# Designing a nanobody against DNA gyrase subunit A

The target is DNA gyrase subunit A from Nocardioides sp. 616, possibly just one domain of it.

Target sequence: MRDRDSEISASAQLQLARDELLVVEAVEAAASNAHGVLDVLLTSSDAESAVEALQEQFGLTQIQAHVVMDMQFRRVTQIERRKFRERCEALIERIRDIEAQTHRS

Starting nanobody, numbered sequentially along the chain: EVQLVESGGGLVQTGGSLRLSCTASGSISEFFVMGWYRQVPGTQYELVAGILIPRYTYYEDSVKGRFTISRDNAKNTLYLQMNSLKPEDTGMYYCAGRSLDGTRLSWGQGTQVTVSS

The predicted pose of the binder on its target:
Amino acid sequence: MRDRDSEISASAQLQLARDELLVVEAVEAAASNAHGVLDVLLTSSDAESAVEALQEQFGLTQIQAHVVMDMQFRRVTQIERRKFRERCEALIERIRDIEAQTHRS
Amino acid sequence: EVQLVESGGGLVQTGGSLRLSCTASGSISEFFVMGWYRQVPGTQYELVAGILIPRYTYYEDSVKGRFTISRDNAKNTLYLQMNSLKPEDTGMYYCAGRSLDGTRLSWGQGTQVTVSS
């Protein structure tokens, strides 16, 4: 199972990386402002309202707001927050690398 | 490390249906993106369908409207329902995913789908 990522088309690699970044950015942002996220949830009447408020107040897409609603509380611990931040940075660099490869043609 | 085992492939006639299963050795609730890939030997793997937690799905253009990806966290299983199968859908099908910490699930041995005309 080694090195199968190199056998996937560039467009598929880019799609996967962008989808991963969408999720990981939302978790990282929410974990970094956990008090703000909890304030929104505690003042919302139901889950649908909370999803809408997260989108408006944190600039999240609908998908990202659902990710935040469903994330485990352990994601806000210091070690987990560092992992998300590092993963975001790695994904941004990977997307840049894939895009550079496709522009060389 | 959570392992995935694909099953549900087989021989089917054009227009038929198959349901692929991908069963994990542990909880899949930690995996934020999972997907199905296919390969005809000697070619690149194609991403067929993906699911991003909680329920965002996406499909390769040639399978839209025919295939449906879903997951059942209680059963630790990812599914691919394949309808209106065509000979060009023939290939070895694999599932894969990633956790938030970047852990990649192994691609198993795959499950063969063969669509006869």

Every structure and every change in binding here is computed, and none is measured.

## Positions across the binding loops

The first variant is R104W, in the binder's CDR3. The starting design has no reliable pose, so Arg104 has no known partner. Compared with the start, binding is predicted to be equivalent. The pose remains unresolved with tryptophan, and the edit is set aside.

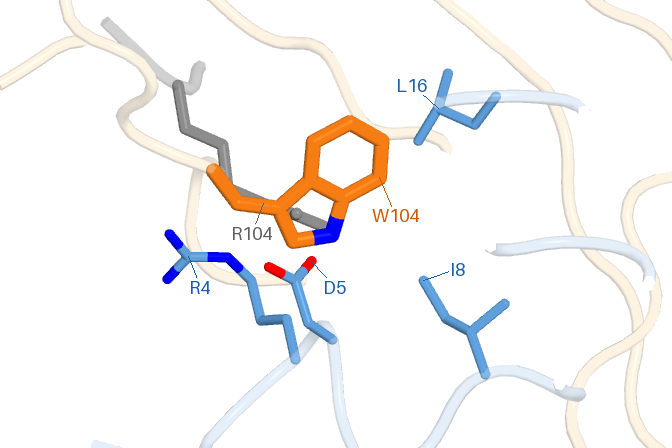
R104W near target Arg4, Asp5, Ile8 and Leu16, with the old side chain in gray, the new one in orange and target residues in blue. These views use one predicted model apiece and draw its polar contacts as dashes; a bond that most other predictions lack is treated as absent in the text.

E30D shortens an acidic side chain in CDR1, whose contacts are likewise unknown. Predicted affinity shows no real change. There is still no dependable pose to interpret, and the start remains the working design.

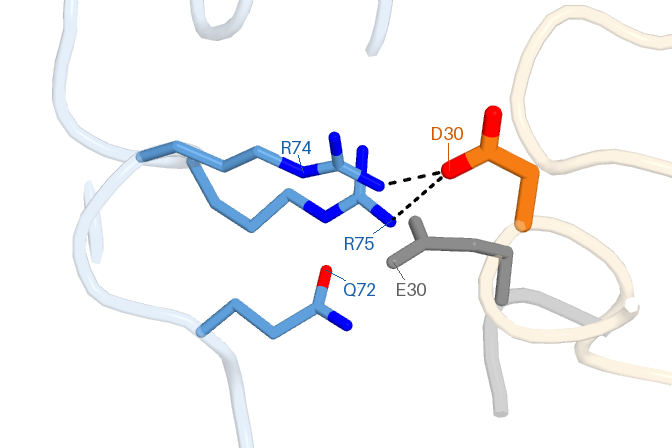
E30D near target Gln72, Arg74 and Arg75.

Next come F32Y in CDR1, I53V in CDR2 and R98K in CDR3, again with no established contacts. If we introduce all three, we can expect tighter binding, and this becomes the working design. A pose now emerges: Tyr32 rests against the target's Val23, Val53 grazes its Val67, and Lys98 forms a salt bridge with its Glu20, despite the like-charged Arg87 nearby. Nonpolar contact beside a charge pair plausibly helps seat the binder, though no single edit can take the credit.

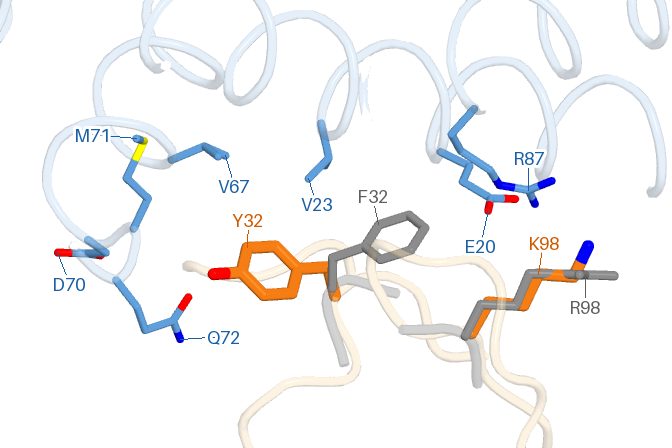
F32Y and R98K with target Glu20, Val23, Val67 and Arg87.

## CDR3 and its neighbors

L100K and R104N both alter CDR3. Leu100 lies against the target's Val24, Val27, Arg75 and Phe84, while Arg104 has no lasting partner. Against the working design, this variant is predicted to bind worse, and it is dropped. The pose becomes uncertain. The likelier cause is Lys100, which would bring a positive charge into a mostly hydrophobic patch bordered by arginine.

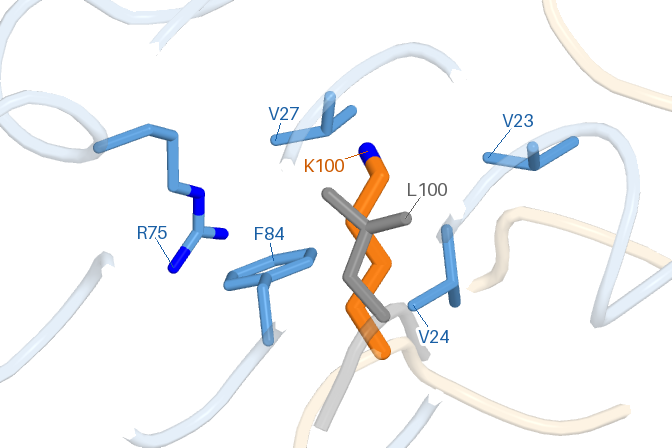
L100K with target Val23, Val24, Val27, Arg75 and Phe84.

T103P replaces a CDR3 threonine that makes no consistent contact. Predicted affinity improves greatly, so the edit joins the working design. Pro103 only brushes the target's Asp5 and Arg87, but the interface adjusts around it. Binder Tyr32 gains contact with target Glu20, Leu52 trades target Val23 for Ile63, and the Leu100 backbone hydrogen-bonds to target Lys83. Binder Glu30 and Arg55 lose their bonds to target Arg74 and His66, respectively. Since proline restricts the backbone, it probably helps by holding CDR3 in a favorable shape.

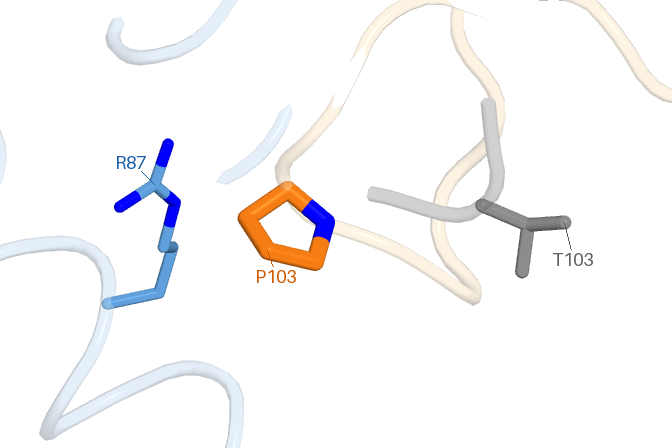
T103P near target Arg87, with the old binder laid onto the new pose.

K98L and R104L remove positive charges from CDR3. Lys98 pairs with the target's Glu20, and Arg104 skims its Asp3 and Asp5. With both edits, we can expect much looser binding, so neither stays. Leu98 still touches Glu20 but cannot form a salt bridge, Leu104 finds no partner, and the pose moves. Leaving the target's acid without its countercharge is a likely cost, although the edits are not separated.

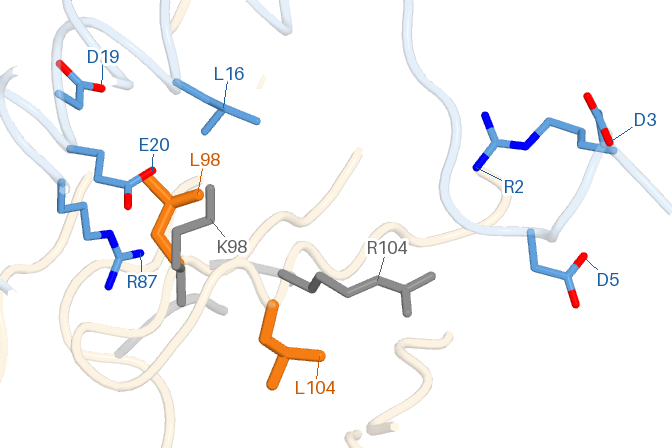
K98L and R104L with target Asp3, Asp5, Glu20 and Arg87.

The following variant combines V53I, L100K and R104T. Val53 lightly contacts the target's Ile63 and Val67, Leu100 sits against its Val27, Arg75 and Phe84, and Arg104 grazes its Asp3 and Asp5. Binding is predicted to be far worse than in the working design, which stays as it is. No reliable pose survives. L100K has now accompanied that result twice, strengthening the suspicion that this patch disfavors lysine.

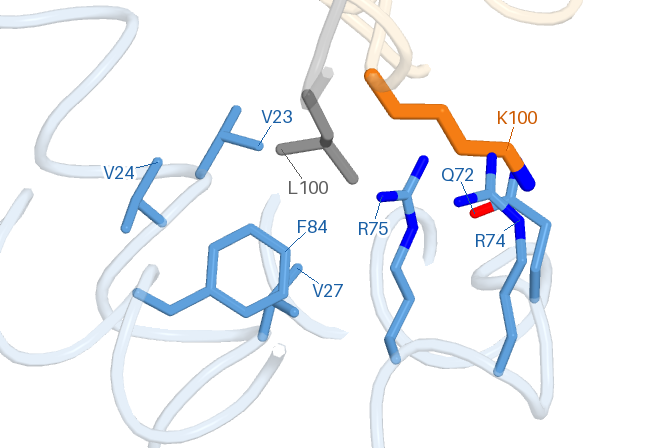
L100K with target Val24, Val27, Arg75 and Phe84, with the variant laid onto the earlier design's pose.

D101E and G102R lengthen adjacent CDR3 residues. Asp101 forms salt bridges with the target's Arg74, Arg75 and Lys83, close to its acidic Glu80, while Gly102 has no steady contact. Predicted affinity is about level, and the pair is not adopted. Glu101 keeps both arginines but loses Lys83, and Arg102 just reaches target Arg87. Binder Arg104 also gains a salt bridge to target Asp3. The basic cluster seems to accept either acid.

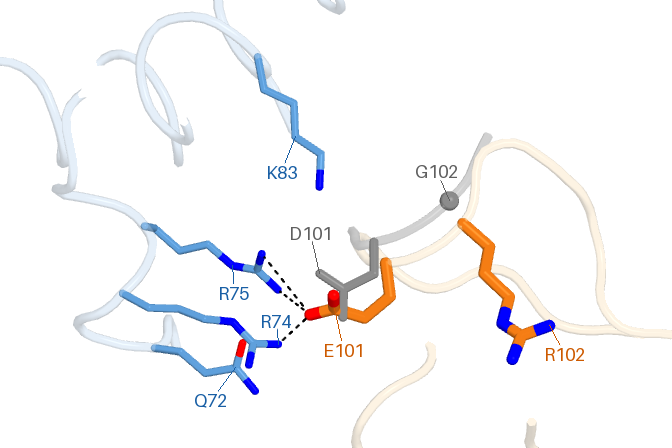
D101E and G102R with target Arg74, Arg75 and Lys83.

## CDR2 and the base of CDR3

P54G and Y56D in CDR2 come together with L105Y in CDR3. Pro54 rests on the target's His66 and Tyr56 on its Ile63. Leu105 contacts its Leu16 and Asp5, with a backbone hydrogen bond to the latter. If we introduce these edits, the prediction is much looser binding, and they are discarded. Gly54 loses His66, Asp56 remains against Ile63, and Tyr105 keeps only Leu16. The binder's framework Tyr45 also loses a backbone bond to target Ser9. Any of the edits could be responsible.

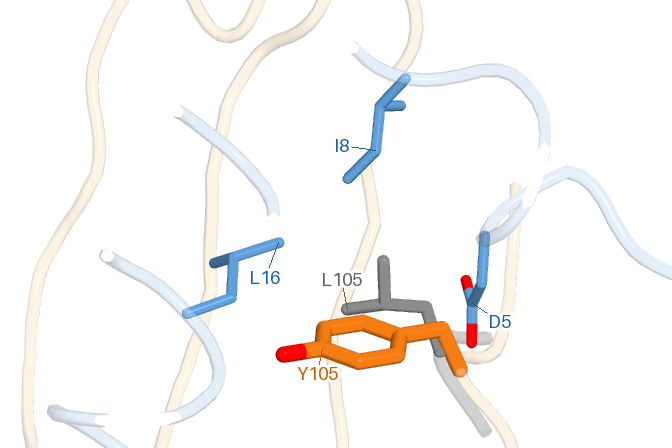
L105Y with target Asp5, Ile8 and Leu16.

P54G on its own removes the ring that touches the target's His66. Binding is predicted to be equivalent to the working design, which is retained. Gly54 makes no lasting contact, but its neighbor Arg55 takes over at His66, which may compensate.

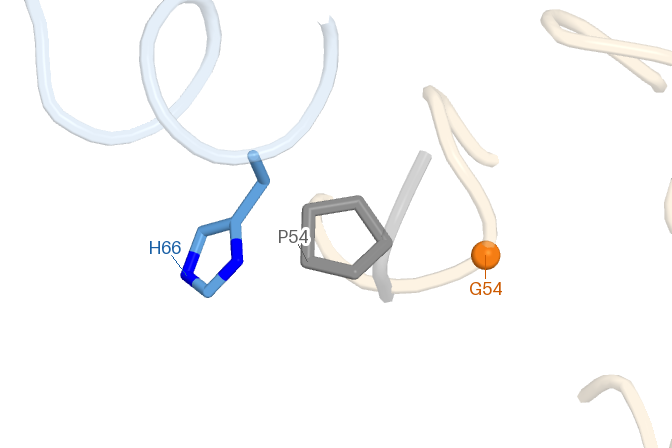
P54G beside target His66.

L105Y on its own replaces the leucine that contacts the target's Asp5 and Leu16. Predicted affinity declines sharply, and leucine stays. Tyr105 touches both residues but loses the backbone hydrogen bond to Asp5, while binder Tyr37 switches from target Ile8 to Leu16. The larger ring probably disturbs the fit against the target's N-terminal segment. This edit could account for the triple variant's decline by itself.

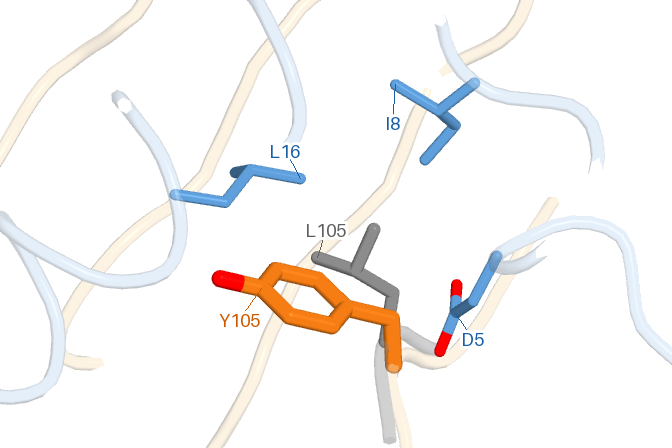
L105Y against target Asp5, Ile8 and Leu16.

R104Y changes the arginine that lightly touches the target's Asp3 and Asp5. Here we can expect steady binding, and the edit is not kept. Tyr104 lies against Asp5, so a positive charge appears unnecessary at this position. That makes K98L the stronger suspect in the earlier double-leucine variant.

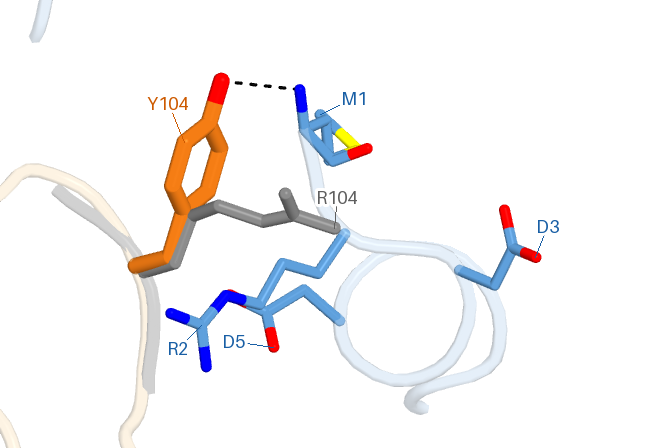
R104Y with target Met1, Arg2, Asp3 and Asp5.

## Loops facing the target's helices

Y32V and L100G shrink side chains in CDR1 and CDR3. Tyr32 covers the target's Glu20 and Val23, and Leu100 contacts its Val27, Arg75 and Phe84, with a backbone bond to Lys83. This variant is predicted to bind worse than the working design and is dropped. Val32 holds Val23 and reaches Phe84, but Gly100 retains only a slight touch on Phe84. Leaving the hydrophobic patch underfilled is the likely problem, though Y32V may contribute.

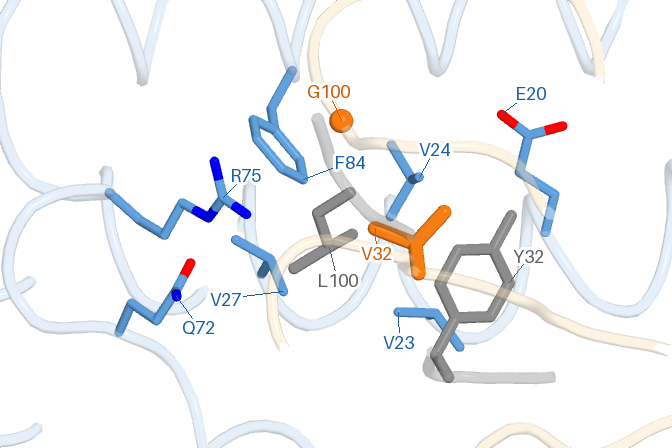
L100G and Y32V with target Glu20, Val23, Val27, Arg75 and Phe84.

D101P, P103V and R104Y all fall in CDR3. Asp101 engages the target's Arg74, Arg75 and Lys83, Pro103 brushes its Asp5 and Arg87, and Arg104 skims its Asp3 and Asp5. Predicted affinity falls steeply, so the working design stands. The pose can no longer be trusted. Because R104Y alone is tolerated, the damage probably comes from losing the acid, moving the proline, or both.

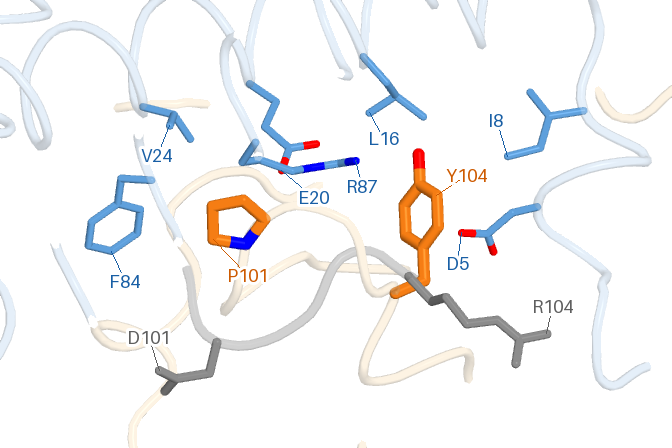
D101P and R104Y with target Asp5, Glu20, Phe84 and Arg87, with the variant laid onto the earlier design's pose.

Next are L52Y, P103E and L105K. Leu52 in CDR2 lies on the target's Asp19 and Ile63, Pro103 grazes its Asp5 and Arg87, and Leu105 contacts its Asp5 and Leu16. If we make these edits, we can expect far looser binding, and none is kept. Tyr52 adds a hydrogen bond to Asp19 and Lys105 a salt bridge to Asp5, while Glu103 has no partner. However, position 105 loses Leu16 and its backbone bond, binder Tyr58 lets go of Asp19, and the pose moves. The new polar bonds apparently cannot offset the disrupted fit.

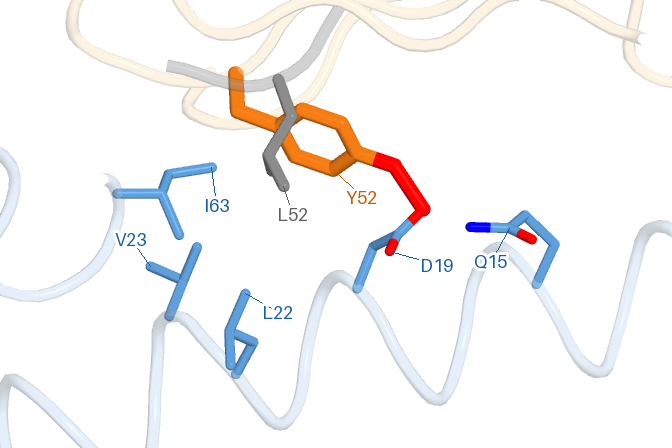
L52Y with target Gln15, Asp19, Val23 and Ile63.

Y32R and Y56S replace tyrosines, the first touching the target's Glu20 and Val23 and the second its Ile63. Binding is predicted to be equivalent to the working design, so both tyrosines stay. Arg32 keeps Val23, reaches Val67 and pairs with target Asp70, while Ser56 only grazes Ile63. Either these positions are tolerant, or the new salt bridge balances the lost aromatic contact.

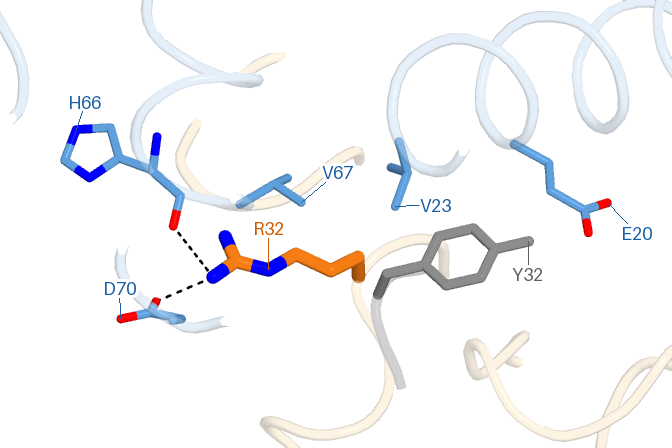
Y32R with target Glu20, Val23, Val67 and Asp70.

V33S in CDR1 is paired with P54G. Val33 lightly touches the target's Leu16 and Asp19, and Pro54 rests on its His66. Predicted affinity improves, and both edits enter the working design. Ser33 only brushes Leu16, and binder Arg55 again replaces position 54 at His66. P54G alone made little difference, which points to V33S or the combination. A small polar residue may sit more comfortably near the target's acids, but the contacts do not explain the gain.

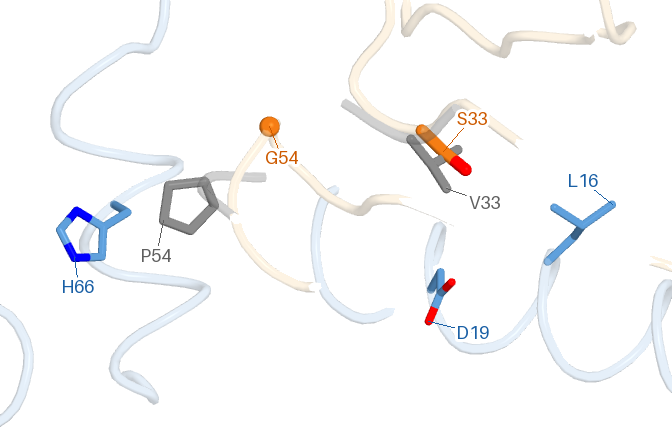
V33S and P54G with target Leu16, Asp19 and His66.

K98R, L100P and D101G rework CDR3. Lys98 pairs with the target's Glu20, Leu100 contacts its Arg75, Phe84 and Lys83, and Asp101 bridges to its basic cluster. With these edits, we can expect much looser binding, and they are rejected. Arg98 preserves the Glu20 salt bridge, though close to target Arg87. Pro100 just reaches Arg75, and Gly101 holds nothing. Losing the hydrophobic anchor and the acid together is the most plausible explanation.

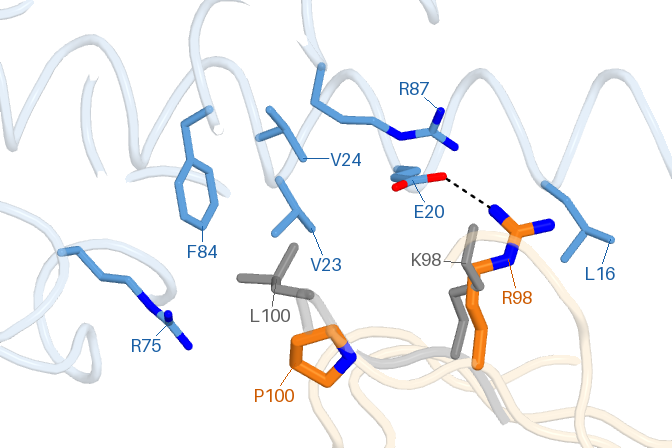
L100P and K98R with target Glu20, Arg75, Phe84 and Arg87.

Y58T replaces a CDR2 tyrosine that lies against the target's Gln15 and hydrogen-bonds to its Asp19. Compared with the working design, predicted binding is about the same, and the edit is left out. Thr58 keeps neither contact, which suggests that they contribute little.

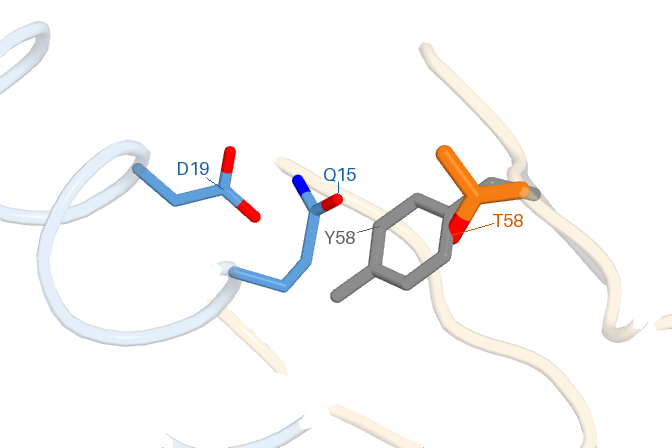
Y58T with target Gln15 and Asp19.

## The complete interface

The best design carries F32Y, V33S, I53V, P54G, R98K and T103P. It has a confidently modelled interface and is predicted to bind far better than the start.

Final sequence: EVQLVESGGGLVQTGGSLRLSCTASGSISEFYSMGWYRQVPGTQYELVAGILVGRYTYYEDSVKGRFTISRDNAKNTLYLQMNSLKPEDTGMYYCAGKSLDGPRLSWGQGTQVTVSS

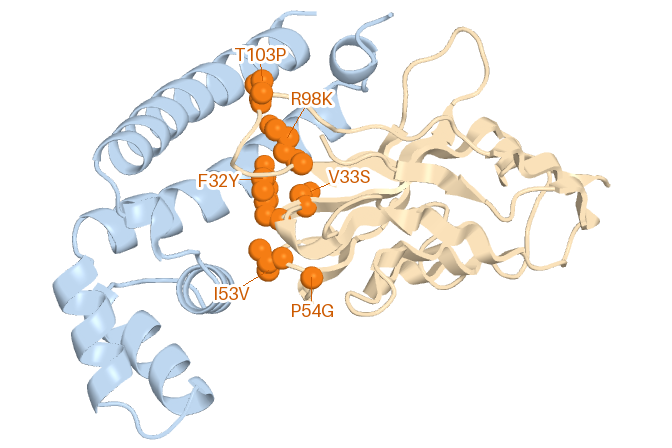
The final complex, with the target in pale blue, the binder in pale orange and side chains that differ from the start as orange spheres.

The predictions favor a binder anchored through CDR3: a positive residue at 98 for the target's Glu20, a hydrophobic leucine at 100 for its Phe84 and Arg75, and an acid at 101 for its Arg74, Arg75 and Lys83. Those preferences come from combined edits. Single edits support proline at 103, probably for loop shape, and leucine over tyrosine at 105, beside target Asp5.

The binder's framework residues Tyr37, Gln44, Tyr45, Tyr94, Trp107 and Gly108 hold the target's N-terminal segment from Arg4 to Ser9, though none is tested by an edit. Serine at 33 with glycine at 54 is favored, while positions 32, 56, 58, 102 and 104 appear to allow some variation.

The predictions argue against lysine, glycine or proline at 100, removing the charges at 98 or 101, replacing Pro103, and putting a bulky ring at 105.